# Designing a nanobody against a putative pterin-4-alpha-carbinolamine dehydratase

The starting design was a 118-residue nanobody modelled against a largely helical surface of its target, a putative pterin-4-alpha-carbinolamine dehydratase.

Target sequence: MKDNQLVHLQQGNCKPCEGGVAPLKRNEFQPYLDAISGWNAVDEKKIEKDFKFKNFKEALAFVDKVGEIAEKEGHHPDMYLHGWNKVKLTLSTHAIGGLSINDFILAAKVDQQSTITTLT

Starting nanobody: EVQLVESGGGLVQPGGSLTLSCAASGFTFKAYGMAWYRQAPGKKRELVAGINSDGTTKYMDSVKGRFTISRDNAKNSVYLQMNSLRAEDTAVYYCAAIGSGNKELQYWGQGTLVTVSS

This is the structural model for those sequences.
Amino acid sequence: MKDNQLVHLQQGNCKPCEGGVAPLKRNEFQPYLDAISGWNAVDEKKIEKDFKFKNFKEALAFVDKVGEIAEKEGHHPDMYLHGWNKVKLTLSTHAIGGLSINDFILAAKVDQQSTITTLT
Amino acid sequence: EVQLVESGGGLVQPGGSLTLSCAASGFTFKAYGMAWYRQAPGKKRELVAGINSDGTTKYMDSVKGRFTISRDNAKNSVYLQMNSLRAEDTAVYYCAAIGSGNKELQYWGQGTLVTVSS
């Protein structure tokens, strides 16, 4: 169940959200949140995840990789590189003031394409 | 029920080669990154190599150029080709599935012993 949802998100494509569409409510986004690991919902309006790296060079490379994914999808996280080796990613859909499936699609793709970067 | 089953370990001379295999079941293999870890007697477990679901790889410095990690999503399998083996490569090798979170070696195999000895 969770793995099938994870594959669905990994294979999804982000699409522009129109204004006037309501953000996902907790009961609507919870299955997506359950499918991805280490992401936390904040105020039911955004999700965020903290990453830690061996050094600044690897943290910067991760930020660049996330940037590539975000540009391809047309959906962009806030990226906070701090503490020389830490990155916090925050995802929300500004056009609707909350969470859309795009936030979870991008989160899954970030995890899929950057997971070994965080191995220690 | 998730299972990771390693095979291919054994006794080999220095300079020799072995291929380790790990067969996965009970989860959607292609969604997960995979890794090989090893633990020598009296030492801490250490990462040997990792491979993302998209095929991107990482190696510890001491095995780079000698070991190759690969995966076959159709067979739900991950492999470690070990060449130019040295005595210090002697260890129990573990297959692990990497979750998408910070901590996220979620599933482990039972291990396969590799002994490199004259």

CDR1 lay against target D3, L6, V7 and Q10, near the N-terminus. CDR2, CDR3 and framework residue L47 met the target's C-terminal stretch from D111 to L119, and CDR3 also reached target K49 and D50. Numbering is sequential along each chain and follows no antibody scheme.

Every structure and outcome here is a model's prediction, not an experimental measurement. Each mutant was made from the running best and compared with it.

## 1. G33V

Taken on its own, G33V appeared to favor predicted binding strongly. Glycine at this CDR1 position had no steady contact, whereas valine packed against target T115 and I116, probably filling a gap with nonpolar surface. Binder Y37 gained contact with target T120, although A31 and Y32 in CDR1 lost hydrogen bonds. G33V was carried forward.

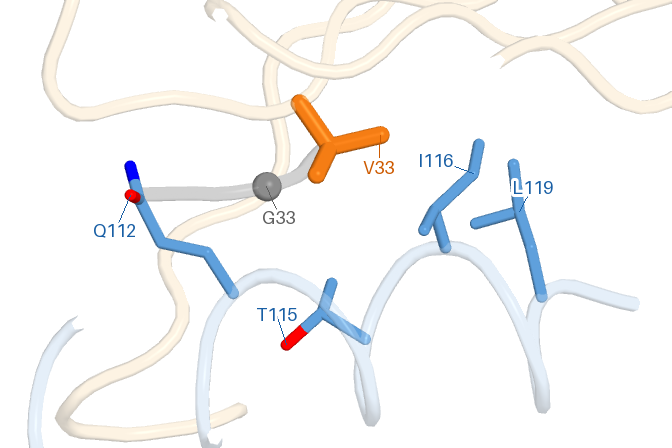
G33V beside target T115 and I116, with the old side chain gray, the new one orange and target residues blue. In every panel, a dashed line is a polar contact in that particular model; some don't hold up in repeat predictions, and the text doesn't count them.

## 2. A31H

Predicted affinity after A31H stood far below that of the running best. The CDR1 alanine had only grazed target D3, V7, Q10 and Q112, while histidine pressed against target D3 and L6. The ring may have been too bulky for this space, and alanine stayed.

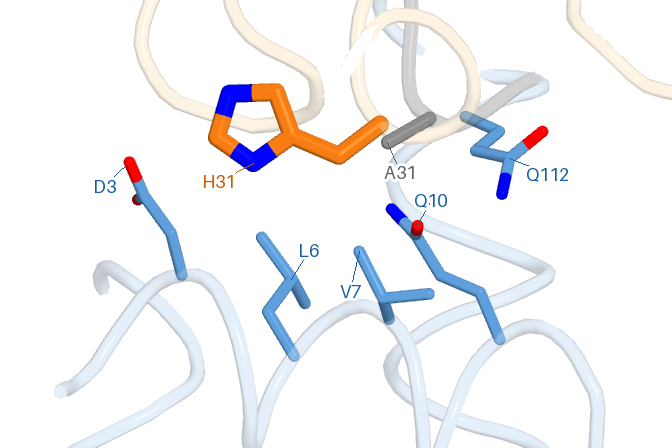
A31H among target D3, L6, V7, Q10 and Q112.

## 3. Y32H

Y32H was evaluated for its effect on binding, and the computed call was unfavorable. Tyrosine brushed target D3, but histidine held no contact. Binder T28 gained a hydrogen bond to target D3, while binder N52 left target I116. The tyrosine, which was retained, may help shape CDR1.

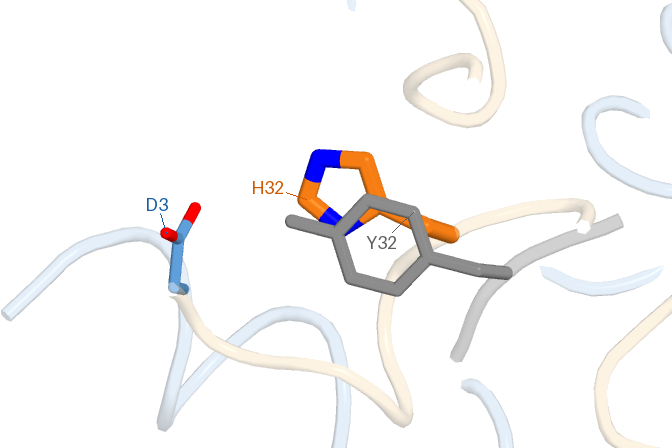
Y32H near target D3.

## 4. N52I

For the N52I mutant, modelled binding improved. Both residues at this CDR2 position rested against target Q112 and I116. Isoleucine plausibly suited that surface better because it avoided partly burying a polar amide. N52I joined G33V in the running best.

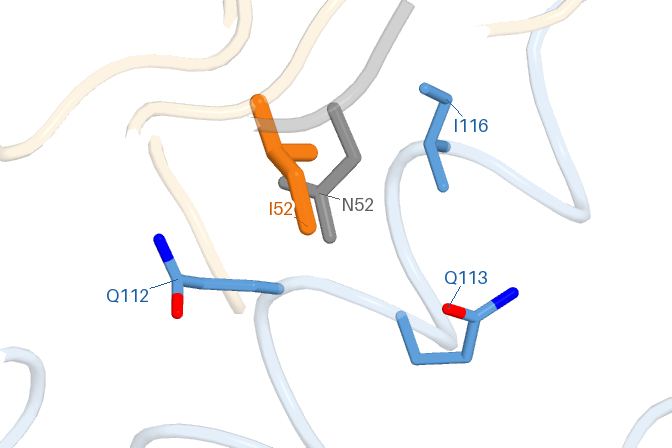
N52I beside target Q112, Q113 and I116.

## 5. A31G

For A31G, predicted binding was lower. Alanine now packed against target D3, whereas glycine only skimmed target V7 and Q10. Together with the histidine result, this suggested a space suited to a methyl group, and alanine remained.

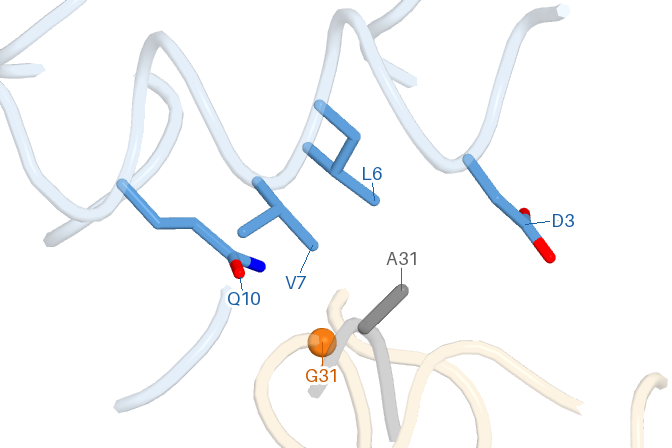
A31G near target D3, L6, V7 and Q10.

## 6. G101Y

Following G101Y, the complex was predicted to be much less stable. The CDR3 glycine's backbone hydrogen bond to target T115 gave way to tyrosine packing against target L6, S37 and D111. New hydrogen bonds from binder Y37 and S100 did not compensate. Glycine was kept, and probably allows the loop a close approach.

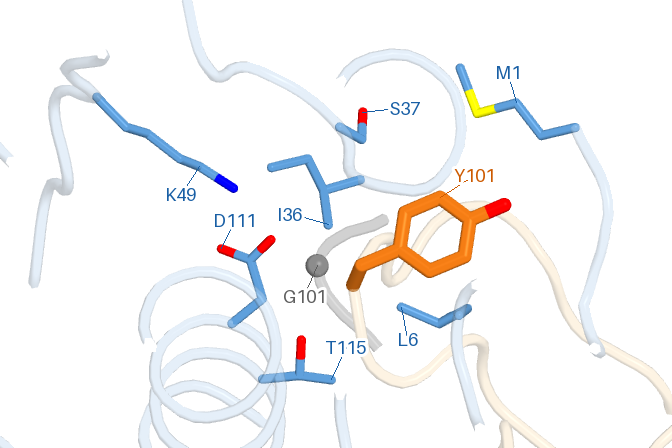
G101Y among target L6, S37, K49, D111 and T115.

## 7. S100A

Taken on its own, S100A appeared binding-neutral in the model. Serine and alanine both lay against target Q112, suggesting that this CDR3 hydroxyl contributed little. The mutation was not carried forward.

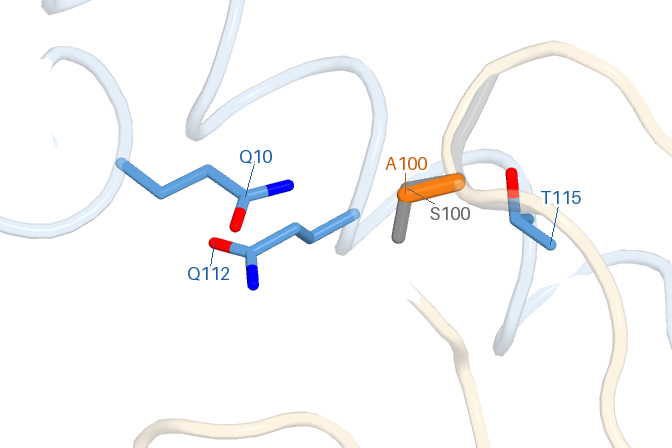
S100A near target Q10, Q112 and T115.

## 8. S100I

Computed affinity after S100I stood about level with that of the running best. Isoleucine kept the contact with target Q112 and added target D111. Binder Y37 and K103 also gained contacts, but binder V33 lost target I116. These changes may have offset one another, and serine stayed.

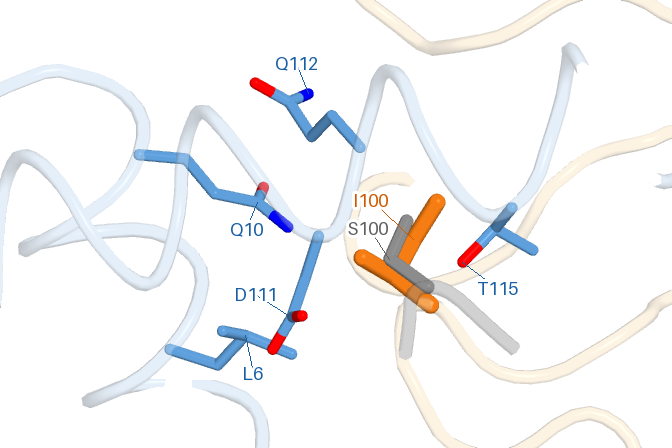
S100I beside target D111, Q112 and T115.

## 9. K103P

The predicted effect of K103P on binding was neutral. The CDR3 lysine had packed against target T118 and hydrogen-bonded to its side chain and backbone, while proline made no lasting contact. Such bonds may be worth little where water competes for them. The running best kept lysine.

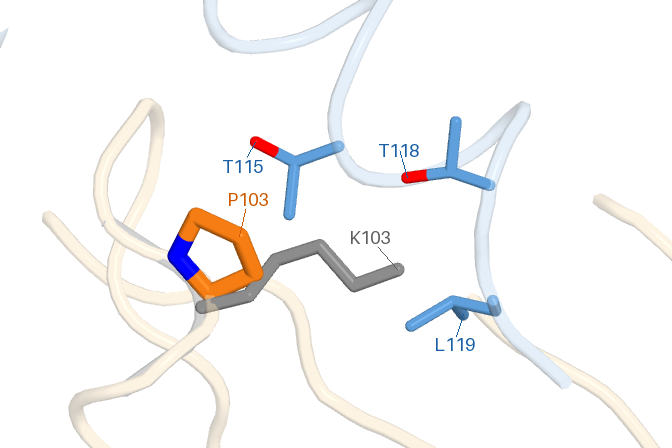
K103P near target T115, T118 and L119.

## 10. K30G and G99R

For the mutant combining K30G and G99R, predicted binding improved. Glycine at position 30 gave up lysine's packing against target V7. At position 99, where glycine had scarcely met target T115, arginine formed a salt bridge with target D3 and a hydrogen bond to the backbone of target A35. Charge pairing was a plausible contributor, but neither mutation was tested alone. Both were carried forward.

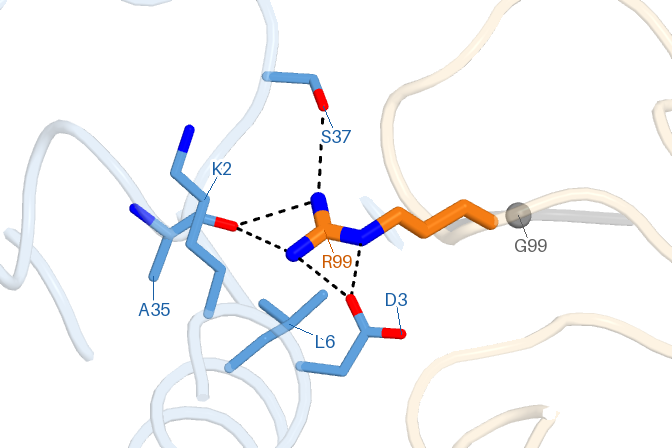
G99R among target K2, D3, L6, A35 and S37.

## 11. T56A and S100M

For T56A with S100M, expected binding was lower. Position 56 in CDR2 stayed at the fringe of target I116, and methionine met target Q112 as serine had. Binder K58 lost its hydrogen bond to the backbone of target I116, and binder I98 lost contact with target T115. This comparison could not separate the mutations, and neither was kept.

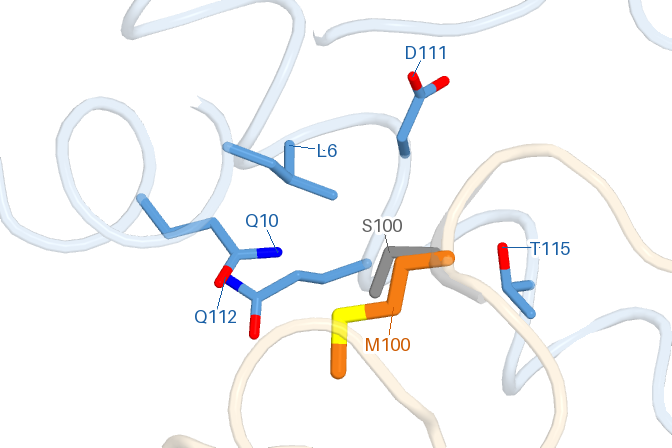
S100M near target D111, Q112 and T115.

## 12. V33A and I52L

Following V33A and I52L, the modelled complex was less stable. Alanine surrendered valine's packing against target T115 and I116. Leucine kept target I116 but exchanged target Q112 for Q113 and T115, and binder K58 lost a hydrogen bond to the target backbone. Either mutation could have loosened the fit, and both were dropped.

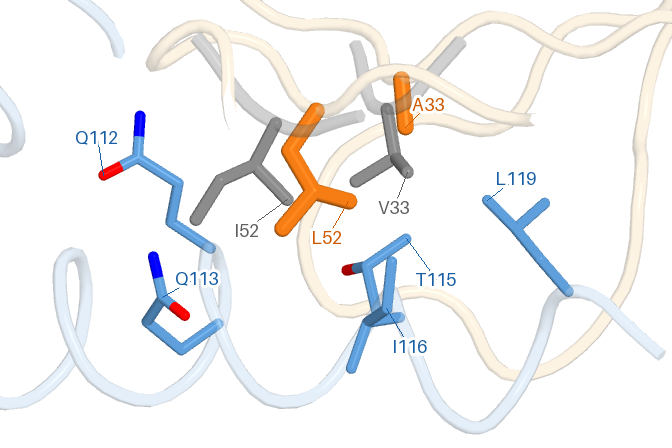
V33A and I52L beside target Q112, Q113, T115 and I116.

## 13. G30I

Taken on its own, G30I appeared to disfavor predicted binding. Isoleucine packed against target V7, which glycine had only brushed, but binder K58 lost its bond to the backbone of target I116. A branched residue may have constrained CDR1 and shifted the fit elsewhere. Glycine remained.

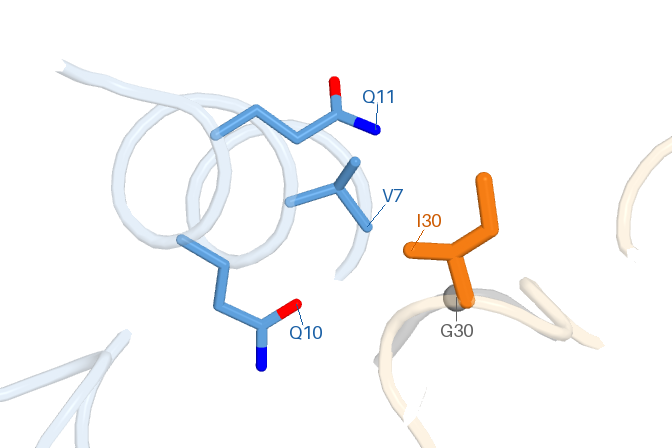
G30I near target V7, Q10 and Q11.

## 14. T28V

Predicted affinity after T28V stood roughly level with that of the running best. These similarly shaped residues both rested on target D3, so the hydroxyl seemed dispensable at this CDR1 position. The running best was unchanged.

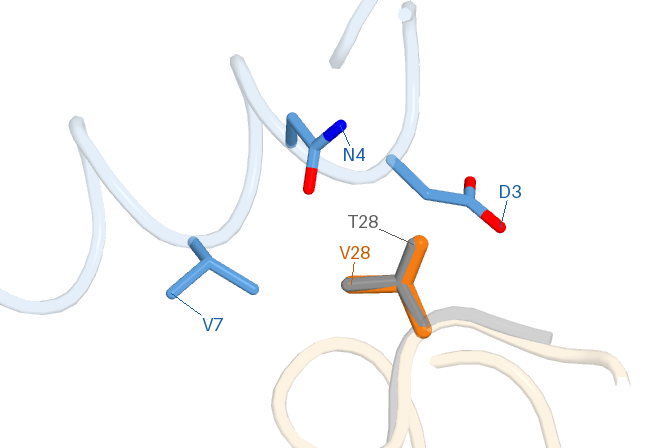
T28V beside target D3, N4 and V7.

## 15. G30I and V33F

G30I and V33F were evaluated together, and the computed call on binding was strongly unfavorable. Isoleucine again met target V7, while phenylalanine kept valine's partners and added target L119. Binder I98 lost target T115. Because G30I alone had cost less, the ring probably added a penalty by crowding this patch. Neither mutation was retained.

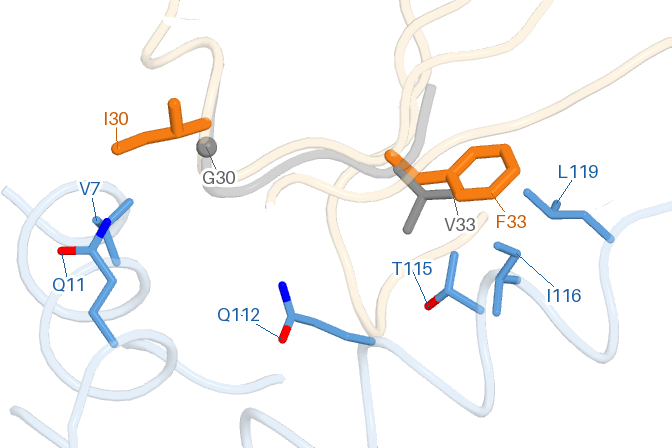
G30I and V33F with target V7, T115, I116 and L119.

## 16. S100A

For S100A, now alongside binder G30 and R99, predicted binding persisted essentially unchanged. Alanine again preserved serine's contact with target Q112, so the hydroxyl seemed no more important beside arginine. Serine stayed.

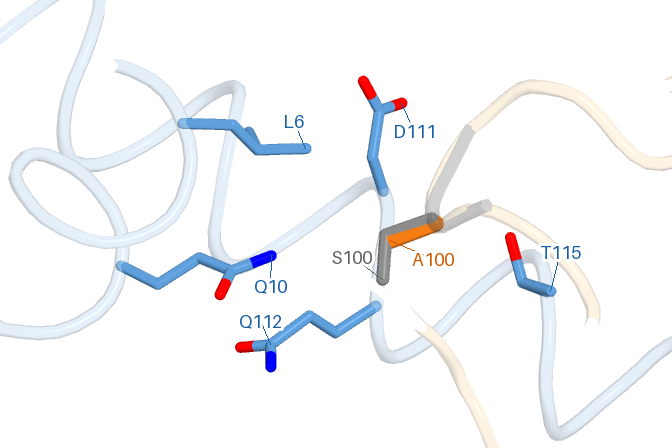
S100A among target L6, Q10, D111, Q112 and T115.

## 17. S100E and G101R

For S100E with G101R, modelled binding was far lower. Neither new residue held a contact. Position 100 lost target Q112, position 101 lost its backbone hydrogen bonds to target K49 and T115, and binder I98 and R99 each lost an interaction. Glutamate may have been repelled by target D111, or arginine may not have fitted where glycine had. The pair was discarded.

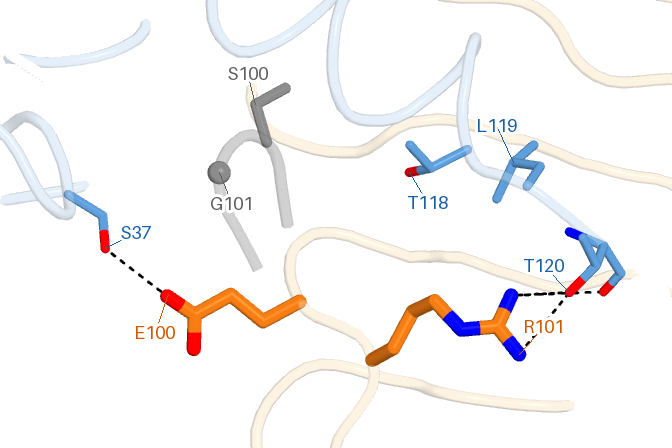
S100E and G101R, with the old binder laid onto the new pose, and target S37, T118, L119 and T120.

## 18. S100M

Following S100M, the complex was predicted to be less stable. Contact with target Q112 persisted, but binder K58 lost its hydrogen bond to target I116 and binder I98 left target T115. These losses matched those in mutant 11, so they did not require T56A. Since alanine and isoleucine had been tolerated, methionine's greater length may have been responsible. Serine was retained.

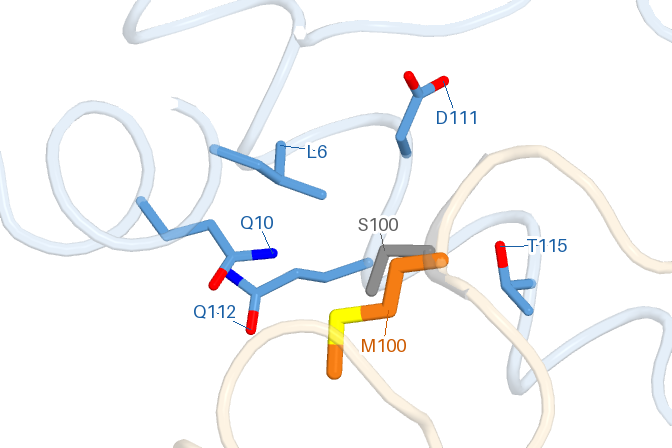
S100M among target L6, Q10, D111, Q112 and T115.

## The resulting design

The overall best design was mutant 10, which carried K30G, G33V, N52I and G99R. It ranked far above the start in predicted binding, and its interface was modelled with confidence.

Final nanobody: EVQLVESGGGLVQPGGSLTLSCAASGFTFGAYVMAWYRQAPGKKRELVAGIISDGTTKYMDSVKGRFTISRDNAKNSVYLQMNSLRAEDTAVYYCAAIRSGNKELQYWGQGTLVTVSS

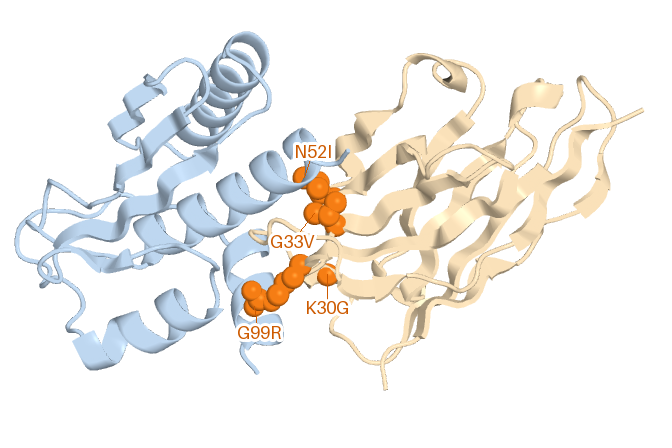
The whole final complex, with the target pale blue, the binder pale orange and side chains that differ from the start as orange spheres.

## What this target wants from a binder

The predictions favor medium-sized, branched, nonpolar side chains against the target's C-terminal helix: binder V33 on target T115 and I116, and binder I52 on target Q112 and I116. Binder Y37, L47 and I98 extend this packing to target L119 and T120, while binder S53 and K58 supply hydrogen bonds.

Near the target's N-terminus, the favored arrangement surrounds target D3 with binder T28, a small A31 and a positively charged R99, the last adopted together with glycine at binder position 30. In CDR3, the predictions favor glycine at 101, whose backbone bonds to target K49 and T115. Binder position 28 tolerates valine, 100 tolerates alanine or isoleucine, and 103 tolerates proline.

The predictions argue against bulky residues at binder positions 31 and 101, and probably 33. They also disfavor isoleucine at 30, glycine at 31, histidine at 32 and methionine at 100. Added contacts often accompanied weaker predicted binding, so a side chain's fit appears to matter more than how much of the target it reaches.